Interviewer: The target is a toxin from Bdellovibrionota, possibly one domain of it: MFEWDNKKNEEIKKRHGISFEELEVCIKIDSVIIETPNENRNQNAFLTFLNDYPIIVPFEIRGDNYRLITAWPDRRYKDE

The starting nanobody, numbered sequentially along its chain, is: EVQLVESGGGLVQAGGSLRLSCVASGITDPNSAMAWYRQPPGNERDWVATIFKRVTYYADSVKGRFTVSRDNAKNTLYLQMNSLEPEDTATYYCWDRSSKIWGQGTLVTVSS

Predicted complex (target, then binder):
């Protein structure tokens, strides 16, 4: 099950034109887990695709839930 | 009509090693991601490792012990598992993003 901070959801809508509601659908049907660098350690993230463009979605596991932290489009993960 | 077939599972004592293979029959995209997951008995499926464009990623619980690799000429994904622990006991599944197909799984049992 997925959860997120509603204020962060509004931020990514404004910044990138994407929402966690959209990303939840994308993650369920077309994603892999990767790790991205964080200050002290790597952080797990979903690599998913919206309109064939790669989106990185860092997450944490909270009990049985995936807590989505933020999201950004990232051209480094485009299919060639 | 992509099919993924895992093999290499079995019974091994703690501290031992196994190498899993996942052979794809059919067309896969070597530039797309492939991954290993595992499902411990009575539990949900957990992510283990991903390979994407020759970059490898690992769950914290397996870092330093497991190595994922891919041989594109043989359409085969590998998982080398070293220093196995009883907690590694699970059915291991291969997943291919390009075809969105799961394999049938191979059982790994690690005894103490």
């Amino acid at each position: 099950m997925f959860e997120w901070d509603n204020k962060k959801n509004e931020e990514i809508k404004k910044r990138h034109g994407i929402s966690f509601e959209e990303l939840e659908v994308c993650i369920k049907i077309d994603s892999v887990i990767i790790e991205t660098p964080n200050e002290n350690r790597n952080q797990n993230a979903f690599l998913t695709f919206l309109n064939d463009y790669p989106i990185i979605v860092p997450f944490e596991i909270r009990g049985d839930n995936y807590r989505l932290i933020t999201a950004w489009p990232d051209r480094r993960y485009k299919d060639e | 009509e992509v099919q993924l077939v895992e093999s290499g599972g079995g019974l091994v004592q703690a501290g031992g090693s196994l190498r899993l293979s996942c052979v794809a029959s059919g067309i896969t995209d070597p530039n797309s991601a492939m991954a290993w997951y595992r499902q411990p008995p009575g539990n949900e499926r957990d992510w283990v490792a991903t390979i994407f464009k020759r970059v490898t990623y690992y769950a914290d619980s397996v870092k330093g012990r497991f190595t994922v690799s891919r041989d594109n000429a043989k359409n085969t994904l590998y998982l080398q598992m070293n220093s196995l622990e009883p907690e590694d006991t699970a059915t291991y599944y291969c997943w291919d993003r390009s075809s969105k197909i799961w394999g049938q799984g191979t059982l790994v049992t690690v005894s103490s």

Designer: All structures and changes in binding here are computed, and none is confirmed by measurement.

Interviewer: What does A33P, in the binder's CDR1, do in round one?

Designer: It ranks lower than the starting design, which remains the reference. Ala33 rests against the target's Val32, and with proline the binder cannot be placed reliably. The ring may crowd that spot or strain the backbone.

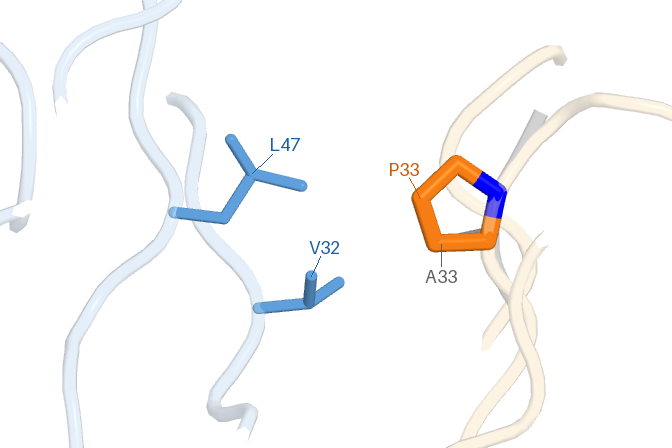
A33P near target Val32 and Leu47, with the old side chain gray, the new one orange and target residues blue. These views use one predicted model apiece and draw its polar contacts as dashes; only those that persist from model to model count as bonds in the text.

Interviewer: And R97K, in CDR3?

Designer: It is predicted to bind far more weakly. Arg97 forms salt bridges with the target's Asp30 and Asp79 while lying against its Val32 and Phe49. Lysine keeps the charge but yields no dependable complex, suggesting that arginine's reach and broad guanidinium group matter.

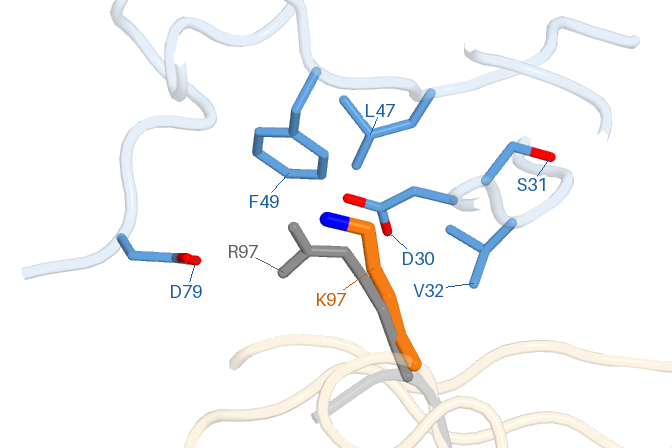
R97K laid onto the earlier pose, with target Asp30, Val32, Phe49 and Asp79.

Interviewer: What about R97G?

Designer: That ranks far lower too. Glycine has no side chain to supply the salt bridges or the packing, and the binder's position becomes uncertain.

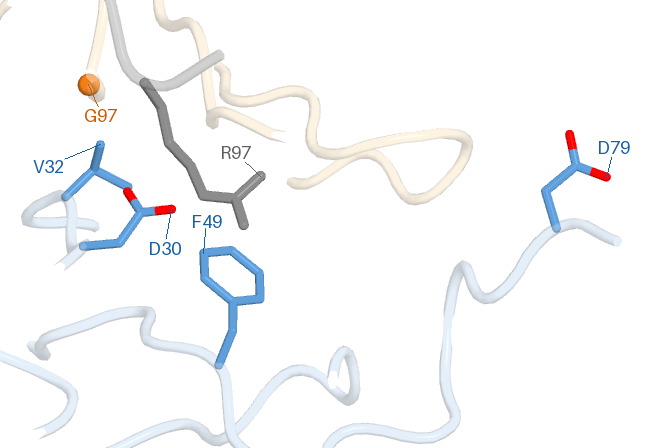
R97G with target Asp30, Val32, Phe49 and Asp79.

Interviewer: How do Y57F and Y58Q fare together in CDR2?

Designer: The pair ranks far lower, with no trustworthy placement. In the reference, Tyr57 lies against the target's Ile34 and Glu35, and the binder's Tyr58 backbone hydrogen-bonds to that glutamate. This round cannot separate the two substitutions.

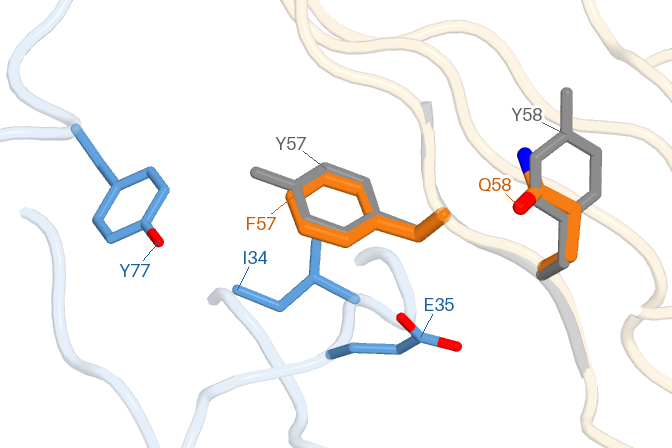
Y57F and Y58Q with target Ile34, Glu35 and Tyr77.

Interviewer: What happens with A33G in CDR1 and F52Y in CDR2?

Designer: This design ranks higher and becomes the reference. Phe52 touches the target's Leu47 and Tyr77. Tyr52 keeps both, reaches target Phe49, and hydrogen-bonds to Asp79 and the Tyr77 backbone. Gly33 only grazes the target's Val32, while the binder's framework Trp47 gains contact with target Glu35 and Asn44. Tyrosine plausibly suits a hydrophobic patch with a polar rim, though neither substitution is tested alone.

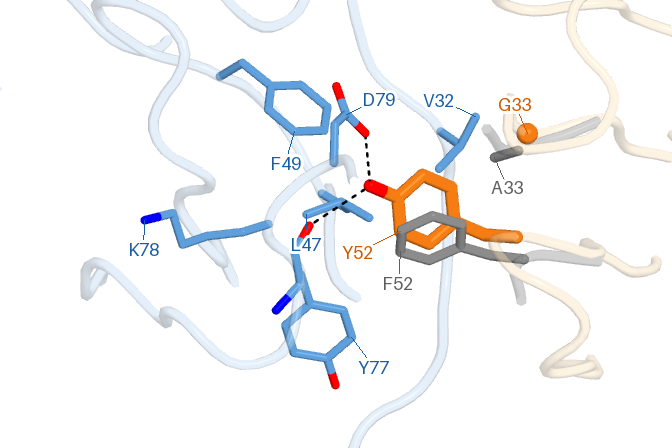
F52Y and A33G with target Val32, Leu47, Phe49, Tyr77 and Asp79.

Interviewer: From there, what does Y52I do?

Designer: Predicted binding is far weaker, and no clear binding arrangement emerges. Isoleucine is hydrophobic, but its side chain cannot make tyrosine's hydrogen bonds and probably cannot cover the target's Leu47, Phe49 and Tyr77 as the ring does.

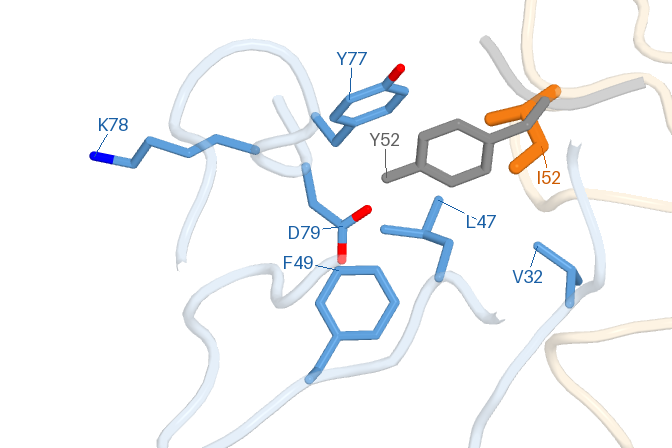
Y52I laid onto the earlier pose, with target Leu47, Phe49, Tyr77 and Asp79.

Interviewer: And R97K on this reference?

Designer: Again it ranks far lower and cannot be placed with confidence. Arg97 still spans the target's Asp30 and Asp79 in the reference, and charge alone again seems insufficient.

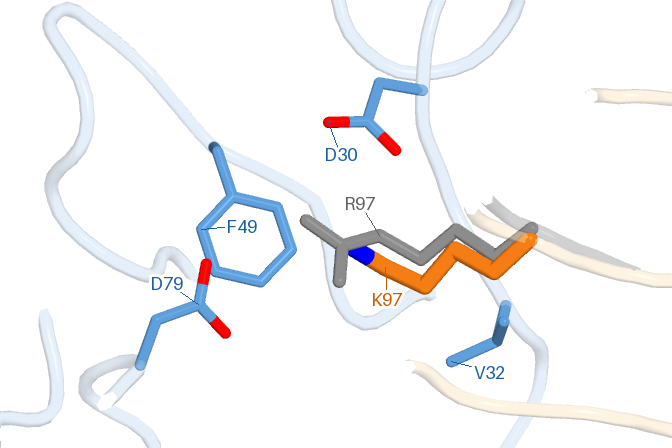
R97K laid onto the earlier pose, with target Asp30, Val32, Phe49 and Asp79.

Interviewer: What about Y57F with K100R, in CDR3?

Designer: Together they rank far lower, leaving the complex uncertain. Binder position 57 loses its hydroxyl beside the target's Ile34 and Glu35. Lys100, which pairs with target Asp30, becomes bulkier but stays positive. Either change could contribute.

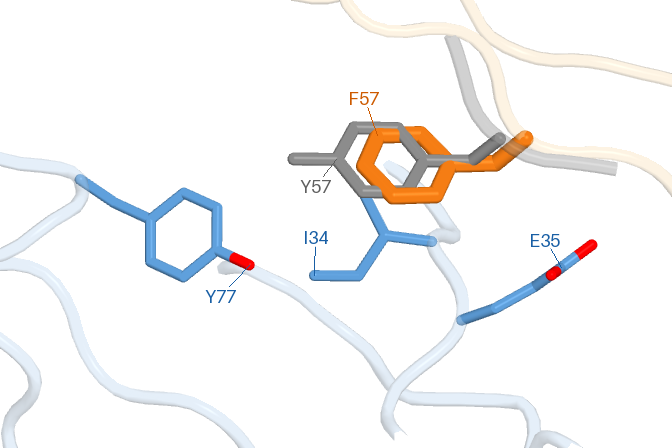
Y57F with target Ile34, Glu35 and Tyr77.

Interviewer: And Y57F alone?

Designer: It ranks lower, though less severely. Phe57 keeps the contacts with target Ile34 and Glu35 and adds Tyr77. Elsewhere, the binder's Lys53 gains a salt bridge to target Asp79, and its Trp95 meets target Val32. However, its Trp47 loses target Glu35, and its Lys100 loses the bridge to target Asp30. These trades do not clearly explain the drop.

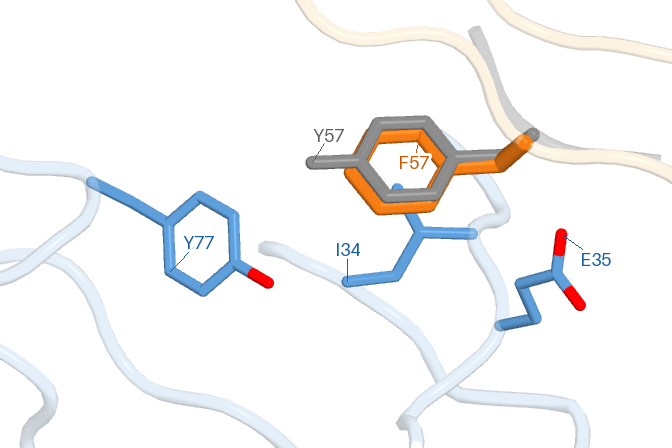
Y57F beside target Ile34, Glu35 and Tyr77.

Interviewer: What comes of Y52K with its neighbor K53H?

Designer: The variant is predicted to bind far more weakly, and it sits differently. Lys52 hydrogen-bonds to the target's Ser31 and Ile27 backbone in place of the tyrosine's contacts. His53 finds no lasting partner, whereas Lys53 engages the target's Lys78 backbone and Glu80. Together, the original residues may anchor CDR2.

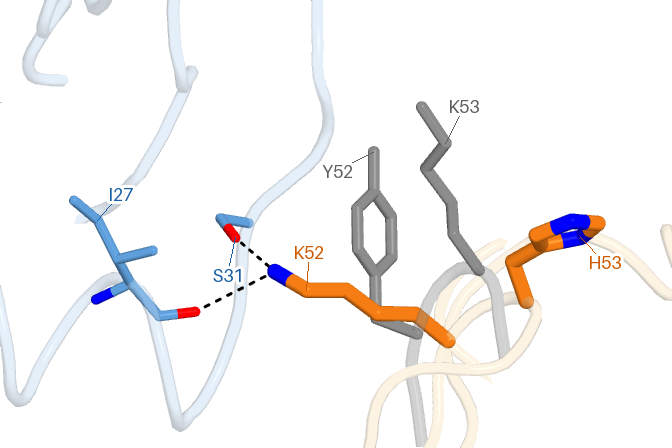
Y52K and K53H, with the old binder laid onto the new pose, near target Ile27 and Ser31.

Interviewer: How about D29S, in CDR1?

Designer: It is predicted to bind more tightly and is carried forward in the new reference. Neither Asp29 nor Ser29 touches the target consistently, although the binder's Trp95 gains contact with target Val32. Removing a negative charge might help against this acidic site, but direct contacts do not explain the gain.

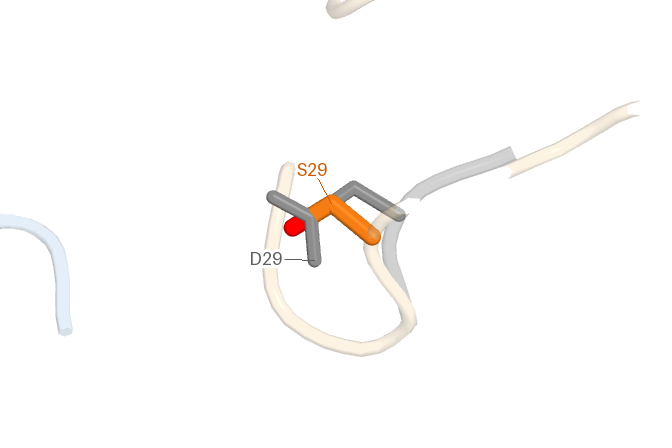
D29S, with no target residue close enough to be drawn.

Interviewer: What do K53N and R97I do?

Designer: They rank far lower, with no reliable fit. Lys53 hydrogen-bonds to the target's backbone at Arg76 and Lys78, which the shorter asparagine may not reach. Isoleucine cannot replace Arg97's salt bridges. That fits the earlier losses at position 97, though each substitution's share is unknown.

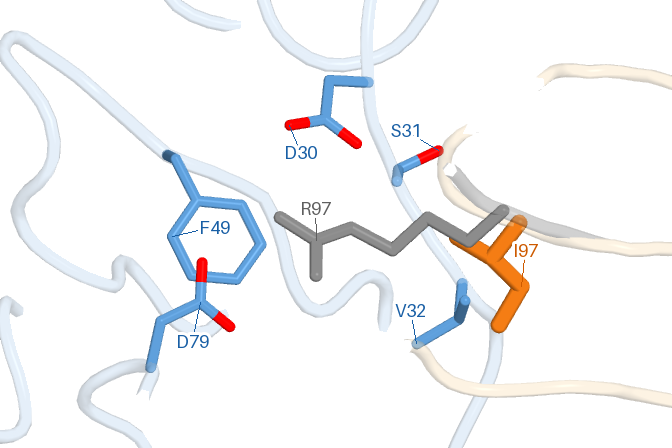
R97I laid onto the earlier pose, with target Asp30, Val32, Phe49 and Asp79.

Interviewer: And N31S in CDR1 with T50V in CDR2?

Designer: Predicted binding is far weaker, and the placement is unresolved. Asn31 hydrogen-bonds to the target's Glu80. Thr50 touches target Val32 and hydrogen-bonds to the Ile33 backbone beside it. Valine has threonine's shape without its hydroxyl, and serine is shorter than asparagine, so both bonds may suffer.

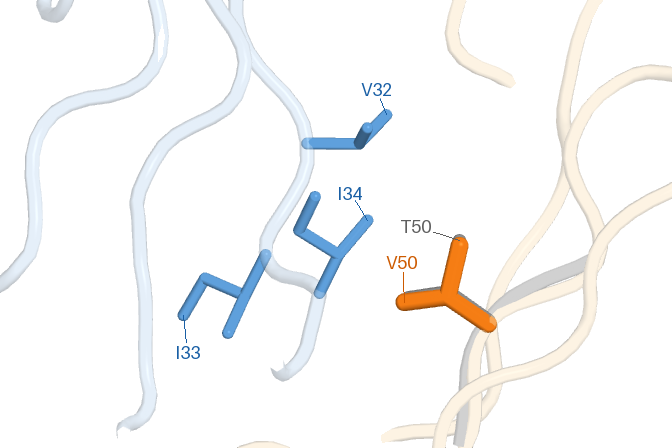
T50V laid onto the earlier pose, with target Val32, Ile33 and Ile34.

Interviewer: How does Y57I fare?

Designer: It ranks far below the reference, without a convincing complex. A branched side chain probably fits the target's Ile34 and Glu35 less well than a flat ring. Since phenylalanine also ranks lower, both ring and hydroxyl appear useful.

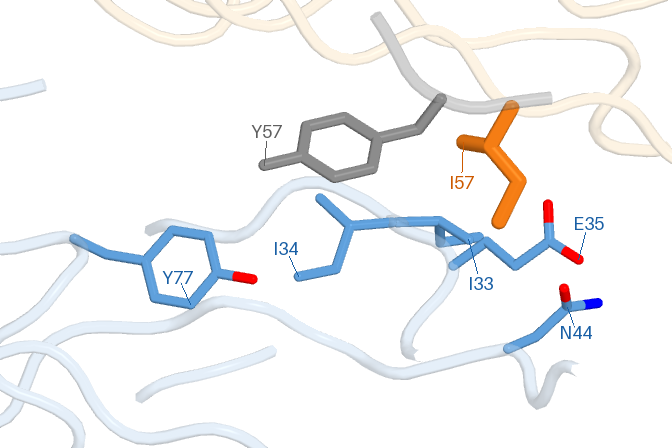
Y57I with target Ile34, Glu35, Asn44 and Tyr77.

Interviewer: What about T50L?

Designer: This variant ranks far lower, and its position on the target is unclear. Leucine removes the hydroxyl that can bond to the target's Ile33 backbone and adds bulk beside Val32. The spot seems to need something small and polar.

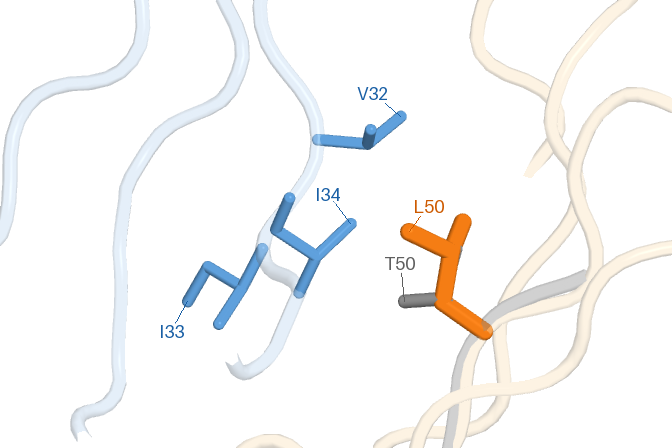
T50L laid onto the earlier pose, with target Val32, Ile33 and Ile34.

Interviewer: And Y52H with K53R?

Designer: They are predicted to bind far more weakly, with no settled arrangement. Histidine may be too short to span the target's Leu47, Phe49 and Asp79 as tyrosine does. Arginine may fit poorly where lysine meets the target's Arg76 and Lys78 backbone. Neither effect is isolated.

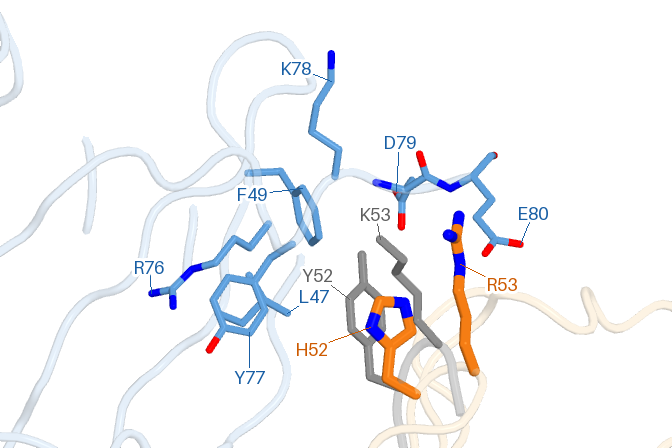
Y52H and K53R laid onto the earlier pose, with target Leu47, Phe49 and Arg76 through Glu80.

Interviewer: Which design is best overall?

Designer: The one carrying D29S, A33G and F52Y, which ranks far higher than the start and has a confidently predicted interface: EVQLVESGGGLVQAGGSLRLSCVASGITSPNSGMAWYRQPPGNERDWVATIYKRVTYYADSVKGRFTVSRDNAKNTLYLQMNSLEPEDTATYYCWDRSSKIWGQGTLVTVSS

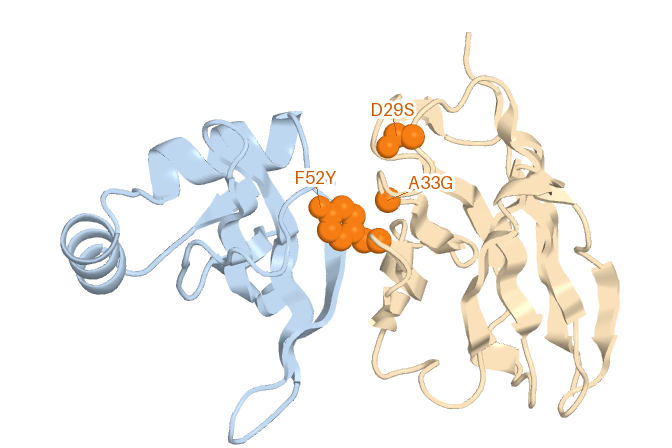
The final complex, with the target pale blue, the binder pale orange and the side chains changed from the start as orange spheres.

Interviewer: What does this target want from a binder?

Designer: The predictions favor side chains that cover its hydrophobic strands while bonding to nearby acidic residues and exposed backbone. On the binder, that means arginine at 97, bridging target Asp30 and Asp79, and tyrosine at 52, combining packing with hydrogen bonds. They also favor a small hydroxyl-bearing threonine at 50 and tyrosine at 57, along the target strand from Val32 to Glu35.

The binder's Asn31, Trp47, Lys53, Lys63 and Trp95 complete the modelled interface, though none is varied alone. Serine is favored over aspartate at 29, and glycine at 33 is supported only alongside Tyr52. The predictions argue against proline at 33, aliphatic replacements at 50, 52 or 57, and even the seemingly conservative R97K and Y57F.